# Reading a strand-and-helix site: notes on a minibinder for a DUF4468 protein

A glutamate on a target helix, right beside a strip of valines and leucines, gives this site its character: a binder here has to satisfy an acid and a greasy surface at once. The target is a DUF4468 domain-containing protein from Hymenobacter, and the binder is a minibinder of 66 residues. All structures and outcomes here are computed, and no binding has been measured.

Target sequence: MKLLFIVSSLLSSVGLYAQTTAVTTLPVDAQTQRVTYSEIVTVDGVKQSELYSRAKLWLALTFDDAKDVIKVDEKDAGLLLIRAYTDLPIRLTQGSLAPVNQEAGYMMTLNFKDGRYKYTLTNYNLIVGSLAVPVEKEISAQMSKPKNKGAFIAKQYEEQVATYAKSLAESLSATLHKPVSGEDNW

Starting binder sequence: SEEERRRRVKEFLRIGEDYFRDLYESGAPIDEEAHAQLKAYLAARGAPEAVLGAVDIMYNYFKSQQ

The predicted pose of the binder on its target:
């Protein structure tokens, strides 16, 4: 039993890597197997140090306590690493009148260079009690339920992760493209 | 009262997590009967829908570890 299971697990592992992208519609990084949003965004004429300063403002406007979310802050290298949390509004059934808030943690990396920045959003984990459950695991578990009993909740997670990531990227872009009023003329 | 609600939610989540962890560590099956029994127990004690949803995630997690 275990020996046959181990052999099947090796073959299934190869098949699982091929099927991991088929289990979710979200973008998955091939190396980490984690949902990952990343983009290099051009901000013409803005130096690395200015982009960094605008990003610090964005963090202060976006998170209740920006110092708590910043885990690495390397101004001269143009690097910020953030660990942050959000509530995902999840409807548990199609008949639910209101969503419940499911807490999720994630990592964001910001890199700055003259005229551009890069963001990477990844490592989405559902916070339940003391557990941090990879969102990919919950989606896979729901999609594997018989008679498609988990398809609705899996789609809820996919939609809410994507919506949050898009909203965050757009908010970041808006701030990083906008001169700080009055400070450009100092 | 908001503080009391949050403390009650944390307590419910701790109960659910400990229940599944005890099953996992003892080698007992983590199945739909255990899952349904826990949810019924918590619902009878006023656990909100958010807690019951989190318990489903805990169930899937611990089941996958077997």
């Amino acid at each position: 039993m275990k020996l046959l299971f181990i052999v099947s697990s090796l073959l299934s592992s190869v098949g699982l890597y091929a099927q991991t992208t088929a289990v979710t519609t979200l973008p998955v990084d091939a190396q980490t197997q984690r949902v990952t949003y990343s983009e290099i965004v051009t901000v013409d004429g803005v130096k690395q140090s200015e982009l960094y300063s605008r990003a610090k403002l964005w963090l202060a406007l976006t998170f209740d306590d920006a110092k708590d979310v910043i885990k690495v802050d390397e101004k001269d290298a143009g690097l910020l690493l953030i660990r942050a949390y959000t509530d995902l509004p999840i409807r548990l059934t199609q008949g639910s009148l209101a969503p419940v808030n499911q807490e999720a943690g994630y990592m964001m990396t910001l890199n700055f260079k003259d005229g551009r920045y890069k963001y990477t959003l990844t490592n989405y984990n559902l916070i339940v009690g003391s557990l941090a459950v990879p969102v990919e695991k919950e989606i896979s578990a729901q999609m594997s339920k018989p008679k498609n009993k988990g398809a609705f909740i899996a789609k809820q997670y996919e939609e809410q992760v994507a919506t949050y990531a898009k909203s965050l990227a757009e908010s970041l872009s808006a701030t990083l493209h906008k001169p700080v009023s009055g400070e450009d003329n100092w | 009262s908001e503080e009391e609600r949050r403390r009650r939610v944390k307590e419910f989540l701790r109960i659910g997590e400990d229940y599944f962890r005890d099953l996992y560590e003892s080698g007992a099956p983590i199945d739909e009967e255990a899952h349904a029994q826990l949810k019924a127990y918590l619902a009878a004690r006023g656990a909100p829908e958010a807690v019951l949803g989190a318990v489903d995630i805990m169930y899937n997690y611990f089941k996958s570890q077997q």

The glutamate is the target's E138. Near it on the target lie the strand residues V100, Q102, V128, L131 and V133, a loop with G129 and S130, and the helix residue A141. The starting binder covers them with two helices. From helix 1, L13 rests on G129, and E17 hydrogen-bonds to S130, both to its side chain and to its backbone. From helix 3, A50 meets V100, A54 and M58 meet V128, and I57 reaches Q102, V128, V133 and E138. Further along, N60 hydrogen-bonds to E138 and touches A141, while Y61 and F62 cover L131, with Y61 also on V133. In each round below, mutations are made to the working design, meaning the best-ranked binder so far.

1. Round 1 carries the mutations A54S and S64D, both on binder helix 3. The pair ranks about level with the starting binder, which stays the working design. Serine at 54 still packs against the target's V128, as alanine did. At 64, the old serine only grazes the target's K137, whereas aspartate forms a salt bridge with it. Opposite charges suit each other, but the new contact brings no visible gain, perhaps because it sits at the edge of the interface.

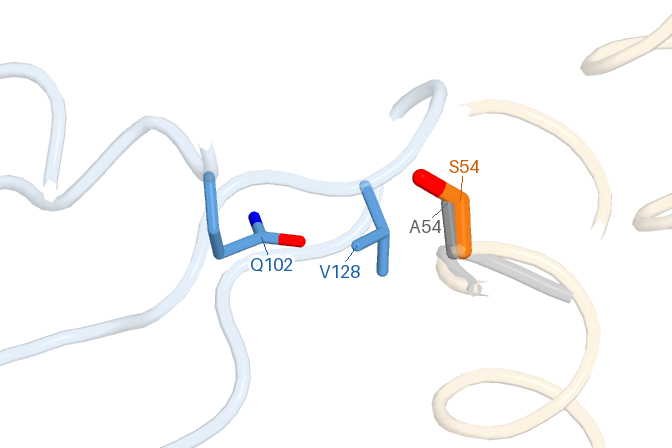
Close-up of A54S, with the old side chain in gray, the new one in orange and the target's Q102 and V128 in blue. Throughout, dashed lines are the polar contacts of just the one model drawn; a bond that most other predictions lack is treated as absent in the text.

2. Round 2 combines A54N and M58S, one helical turn apart on helix 3. The double mutant ranks far worse, so neither change is kept. In the working design both A54 and M58 pack on the target's V128. With the mutations, the model no longer settles on a dependable placement, so there are no new contacts to read. One plausible reason is size at 54: asparagine is bulkier than the serine that was tolerated there. The loss of methionine's hydrophobic side chain at 58 could matter as much, and the round cannot separate them.

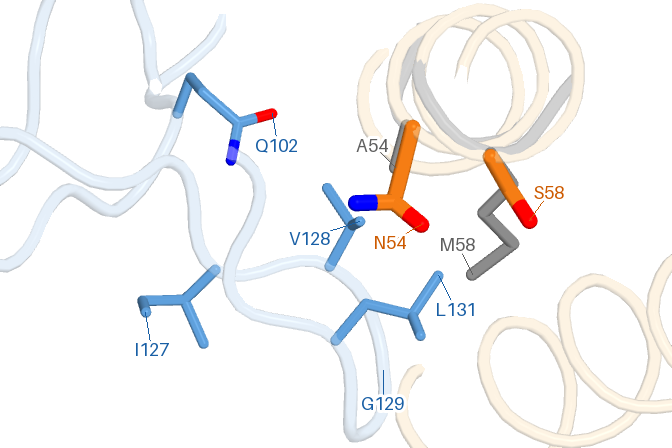
Close-up of A54N and M58S, the variant laid onto the earlier design's pose, with the target's Q102, I127, V128, G129 and L131.

3. Round 3 brings F20L on helix 1 and A50L on helix 3. The pair ranks better, and both mutations carry forward into the working design. Position 20 has no steady contact with the target before or after. At 50, alanine already packs on the target's V100, and leucine keeps that contact with a larger hydrophobic side chain, which may help. Nearby, M58 now also reaches L131, while E17 loses its packing there but keeps its hydrogen bonds to S130. The gain belongs to the pair, since neither mutation is tested alone.

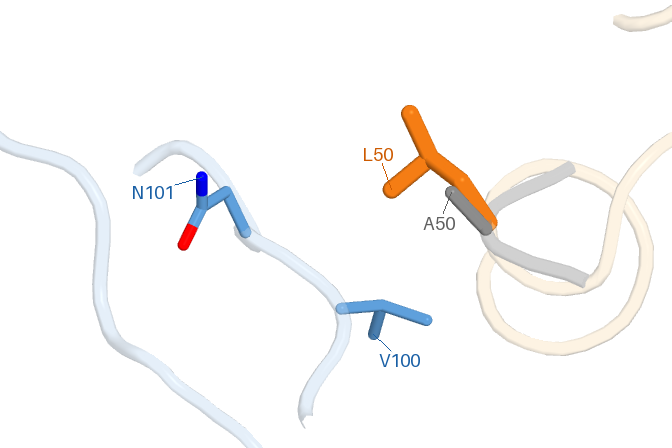
Close-up of A50L, with the target's V100 and N101.

4. Round 4 makes I57M and N60V in the middle of helix 3. It comes out far behind in the prediction, and the working design is unchanged. There, I57 packs on the target's Q102, L126, V128, V133 and E138, the widest set of contacts of any binder residue, and N60 hydrogen-bonds to E138 and touches A141. The variant has no reliable modelled placement. A likely factor is that valine's side chain cannot hydrogen-bond to E138, though I57M may share the blame.

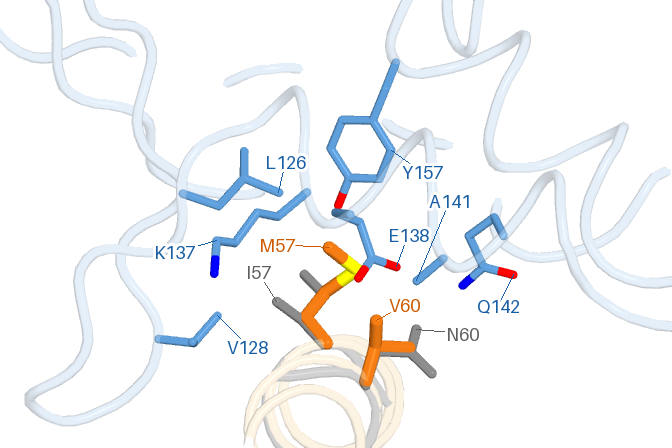
Close-up of I57M and N60V, the variant laid onto the earlier design's pose, with the target's L126, V128, K137, E138, A141, Q142 and Y157.

5. Round 5 pairs E17K on helix 1 with L50D on helix 3. The result ranks far worse, and both mutations are dropped. E17 is the residue that hydrogen-bonds to the target's S130, and L50 is the leucine packed on V100. Neither partnership can be traced in the variant, whose position on the target is unsettled. Putting a charged aspartate against a valine is unfavorable chemistry and may explain part of the fall; the charge reversal at 17 is the other suspect.

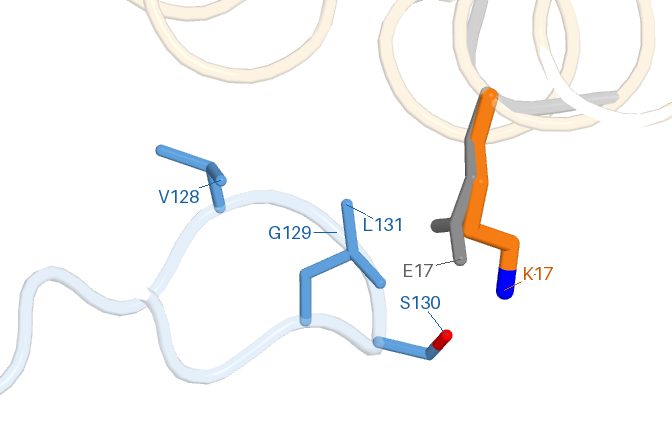
Close-up of E17K, the variant laid onto the earlier design's pose, with the target's V128, G129, S130 and L131.

6. Round 6 changes two hydrophobic residues of helix 3 to charged ones, L50R and F62E. The prediction puts this variant far behind, and the working design stands. L50 packs on the target's V100 and F62 on its L131, and the model finds no trustworthy pose once both are replaced. The natural inference is that charge is poorly matched to these hydrophobic neighbors, whether positive at 50 or negative at 62. How much each mutation contributes stays open.

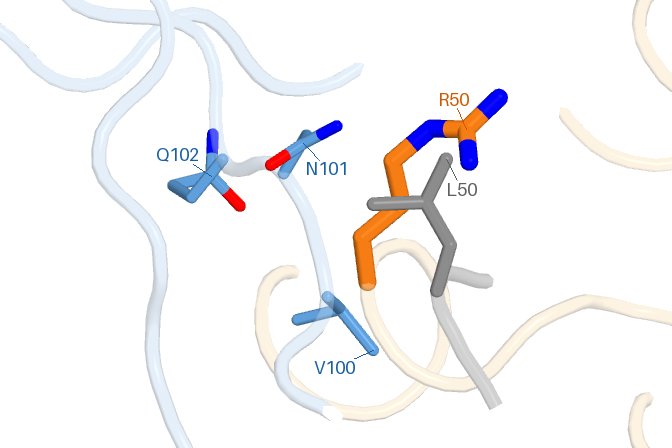
Close-up of L50R, the variant laid onto the earlier design's pose, with the target's V100, N101 and Q102.

7. Round 7 sets I57N beside S64E, both on helix 3. The variant ranks far worse and is not carried forward. I57 is the broad hydrophobic contact over Q102, L126, V128, V133 and E138 of the target, while S64 only skims K137. The modelled complex loses its defined arrangement. Asparagine is polar where the surroundings are mostly hydrophobic, so I57N is a reasonable suspect, but S64E is present too and is never tested alone.

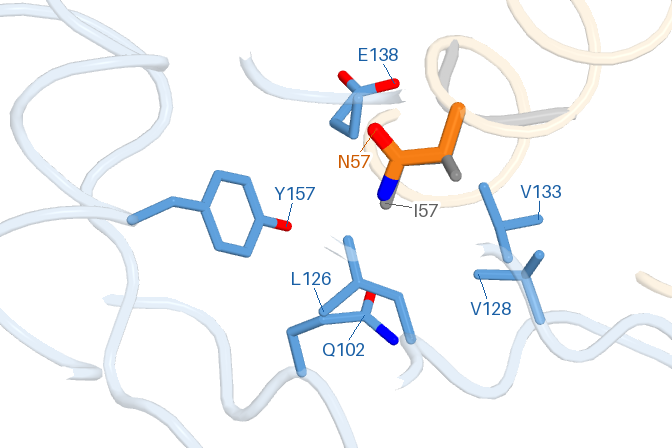
Close-up of I57N, the variant laid onto the earlier design's pose, with the target's Q102, L126, V128, V133, E138 and Y157.

8. Round 8 joins E17R on helix 1 to A54V on helix 3. Once more the ranking drops a long way, and the working design keeps E17 and A54. Those residues hydrogen-bond to the target's S130 and pack on its V128, respectively. No dependable pose remains to show what arginine and valine do instead. Valine is hydrophobic, so polarity cannot be the objection at 54; its extra bulk might be. Equally, arginine gives up glutamate's negative charge at 17.

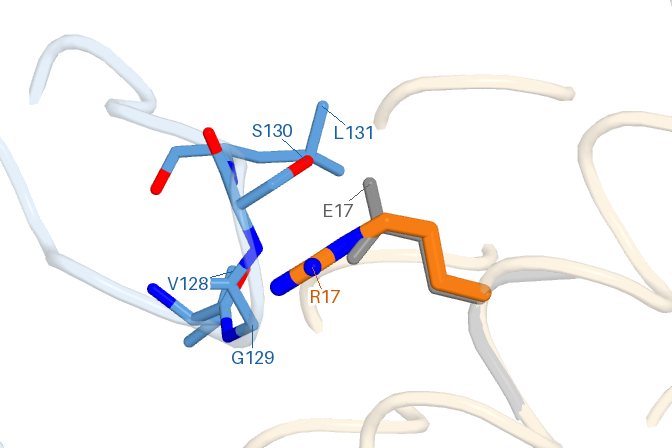
Close-up of E17R, the variant laid onto the earlier design's pose, with the target's V128, G129, S130 and L131.

9. Round 9 tests D22N on helix 1 with L50A on helix 3. The outcome is a near tie, so the working design keeps D22 and L50. Position 22 has no steady contact with the target in either version. Alanine at 50 still packs on the target's V100, and the neighboring E49 now packs on L92. Alanine is smaller but still hydrophobic, which may be why so little changes. The tie also leaves it uncertain how much A50L added in round 3.

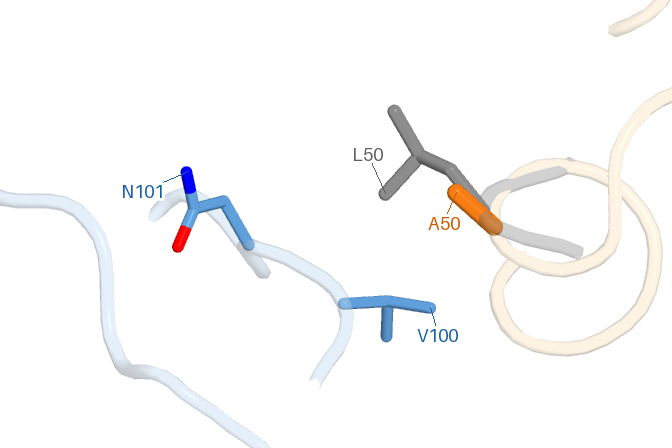
Close-up of L50A, with the target's V100 and N101.

10. Round 10 introduces Q37A and K39L, both on helix 2. The pair ranks better, and both mutations join the working design. Neither position steadily touches the target, before or after. The visible change is elsewhere: D56 on helix 3 now forms a salt bridge with the target's K145 and a hydrogen bond with Q142, though it also sits near the like-charged E138. Nothing in the contacts shows how helix 2 would cause this, so the improvement has no firm explanation.

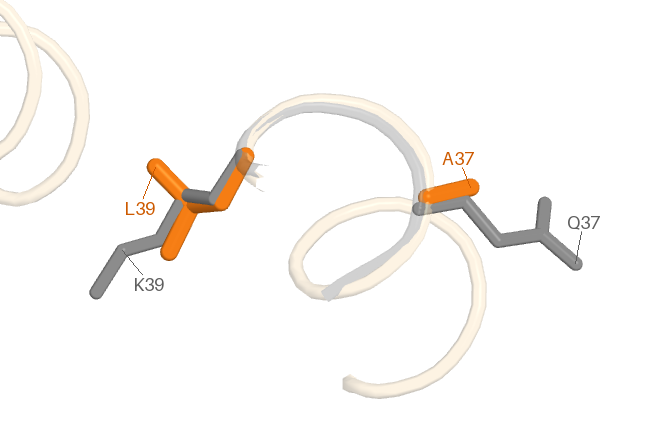
Close-up of Q37A and K39L, with no target residue close enough to be drawn.

11. Round 11 has E17V and L50A. This variant ranks worse, a plain loss though not a collapse, and the working design is retained. Valine at 17 gives up both hydrogen bonds to the target's S130 and packs on L131 instead. Alanine at 50 keeps its contact with V100, E49 picks up L92 and V100, and A54 loses V128. Since L50A made little difference alongside D22N, the missing hydrogen bonds at 17 are the likelier cause, without being proven.

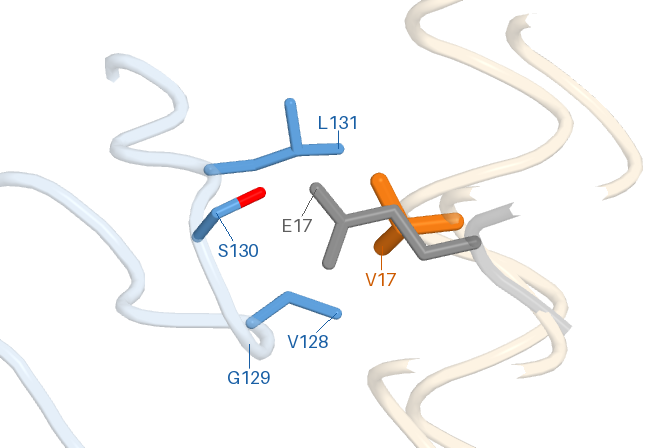
Close-up of E17V, with the target's V128, G129, S130 and L131.

12. Round 12 combines L13E on helix 1 with D56S on helix 3. It ranks about the same, so the working design does not change. Glutamate at 13 still packs on the target's G129 and adds a hydrogen bond to its backbone. Serine at 56 loses the salt bridge with K145 and the hydrogen bond with Q142, but also the nearness to E138. Perhaps these gains and losses cancel; either way, the D56 contacts do not look indispensable here.

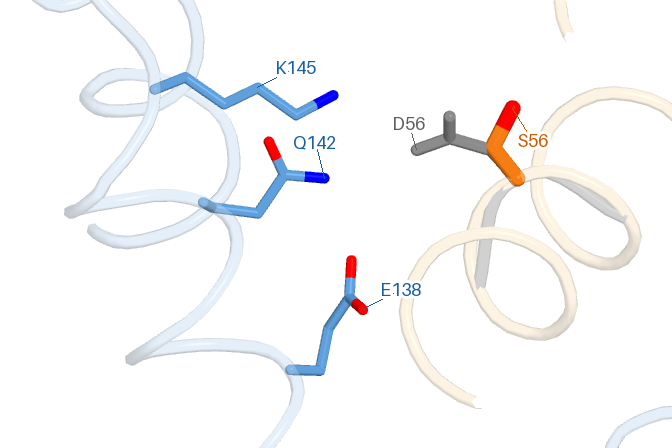
Close-up of D56S, with the target's E138, Q142 and K145.

13. Round 13 places L13R and E17M together on helix 1. The pair falls far behind in the prediction, and neither is adopted. Arginine at 13 has only a faint contact with the target's G129. Methionine at 17 packs on L131 but makes no hydrogen bond to S130. On helix 3, I57 loses L126, and M58 and F62 both lose L131, while E49 gains L92. As with valine, a hydrophobic side chain at 17 apparently fails to make up for the lost polar contacts, though L13R may add to the damage.

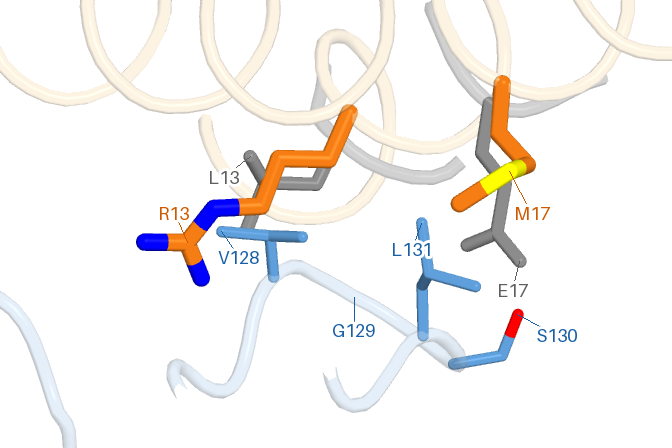
Close-up of L13R and E17M, with the target's V128, G129, S130 and L131.

14. Round 14 alters adjacent residues of helix 3, N60D and Y61Q. The variant ranks far worse, leaving the working design as it is. N60 hydrogen-bonds to the target's E138 and packs on A141; Y61 lies over L131, V133 and K137. The mutated binder has no clear modelled position. Aspartate would bring a second negative charge towards E138, a probable source of repulsion, while glutamine removes the tyrosine's aromatic ring. The two effects cannot be told apart.

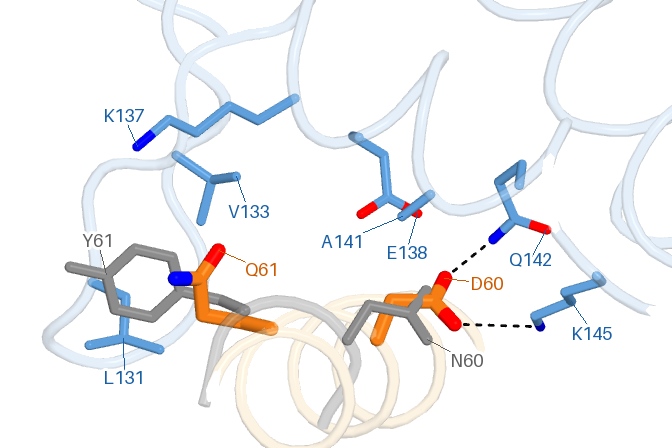
Close-up of N60D and Y61Q, the variant laid onto the earlier design's pose, with the target's L131, V133, K137, E138, A141, Q142 and K145.

15. Round 15 makes E17F on helix 1 and L50Q on helix 3. It ranks far worse, and both mutations are set aside. Phenylalanine at 17 packs on the target's L131 and forfeits the hydrogen bonds to S130. Glutamine at 50 still touches V100, and E49 gains L92 and V100. The extra packing evidently does not rescue the design. The loss of E17's hydrogen bonds again fits the result, with polar glutamine at 50 a possible contributor.

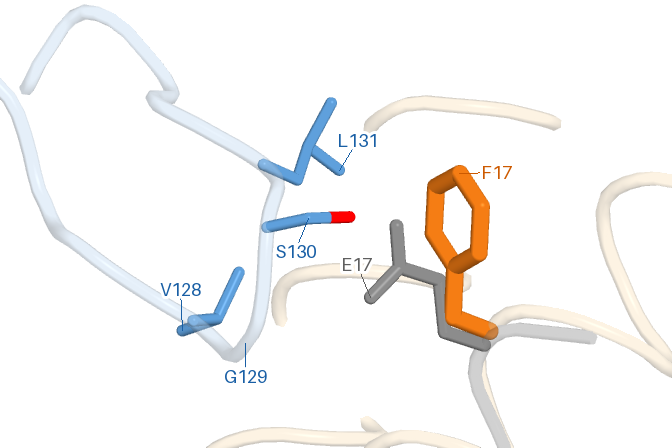
Close-up of E17F, with the target's V128, G129, S130 and L131.

16. Round 16 brings A54Y and F62M, both on helix 3. The prediction places it far behind the working design, which remains in force. Tyrosine at 54 touches the target's Q102 as well as V128, yet other contacts disappear: E17 no longer packs on S130, I57 loses Q102 and L126, and methionine at 62 has no steady contact where phenylalanine met L131. A bulky ring at 54 may push its neighbors out of place, though F62M could be responsible for some of the loss.

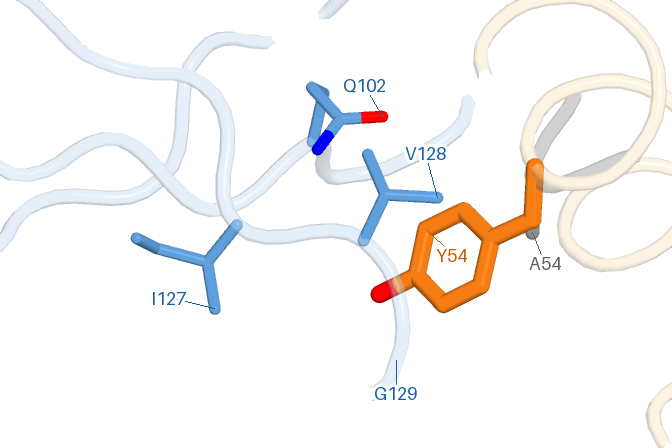
Close-up of A54Y, the old binder laid onto the new pose, with the target's Q102, I127, V128 and G129.

The best-ranked design is therefore the one from round 10, which carries F20L, A50L, Q37A and K39L and ranks better than the starting binder.

Final binder sequence: SEEERRRRVKEFLRIGEDYLRDLYESGAPIDEEAHAALLAYLAARGAPELVLGAVDIMYNYFKSQQ

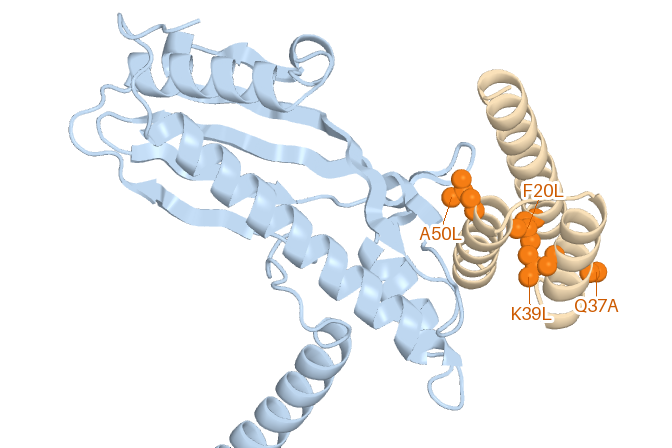
The whole final complex, target in pale blue and binder in pale orange, with the side chains that differ from the start as orange spheres.

What does this target want from a binder? The predictions favor a hydrophobic face on helix 3, framed by a few well-placed polar contacts. Isoleucine at 57 is the center of that face, and both methionine and asparagine there belong to failed pairs. Position 50, facing V100, accepts alanine or leucine; aspartate, arginine and glutamine all appear in losing combinations. Position 54, against V128, seems to want a small residue: alanine and serine do well, while asparagine, valine and tyrosine arrive with large losses. M58, Y61 and F62 are best left as hydrophobic or aromatic cover for V128, L131 and V133, although each was changed only alongside another residue.

Two polar positions deserve equal care. Glutamate at 17 hydrogen-bonds to S130, and every replacement, whether positively charged or hydrophobic, comes with a worse ranking. Asparagine at 60 suits E138, where neither valine nor aspartate appears to serve. By contrast, L13 and D56 look more forgiving, since L13E and D56S together cost little. The main things to avoid are charge against the valines and leucines, bulk at 54, and the loss of E17. Finally, mutations away from the interface can matter: the helix 2 pair improves the predicted ranking for reasons the contacts leave unexplained.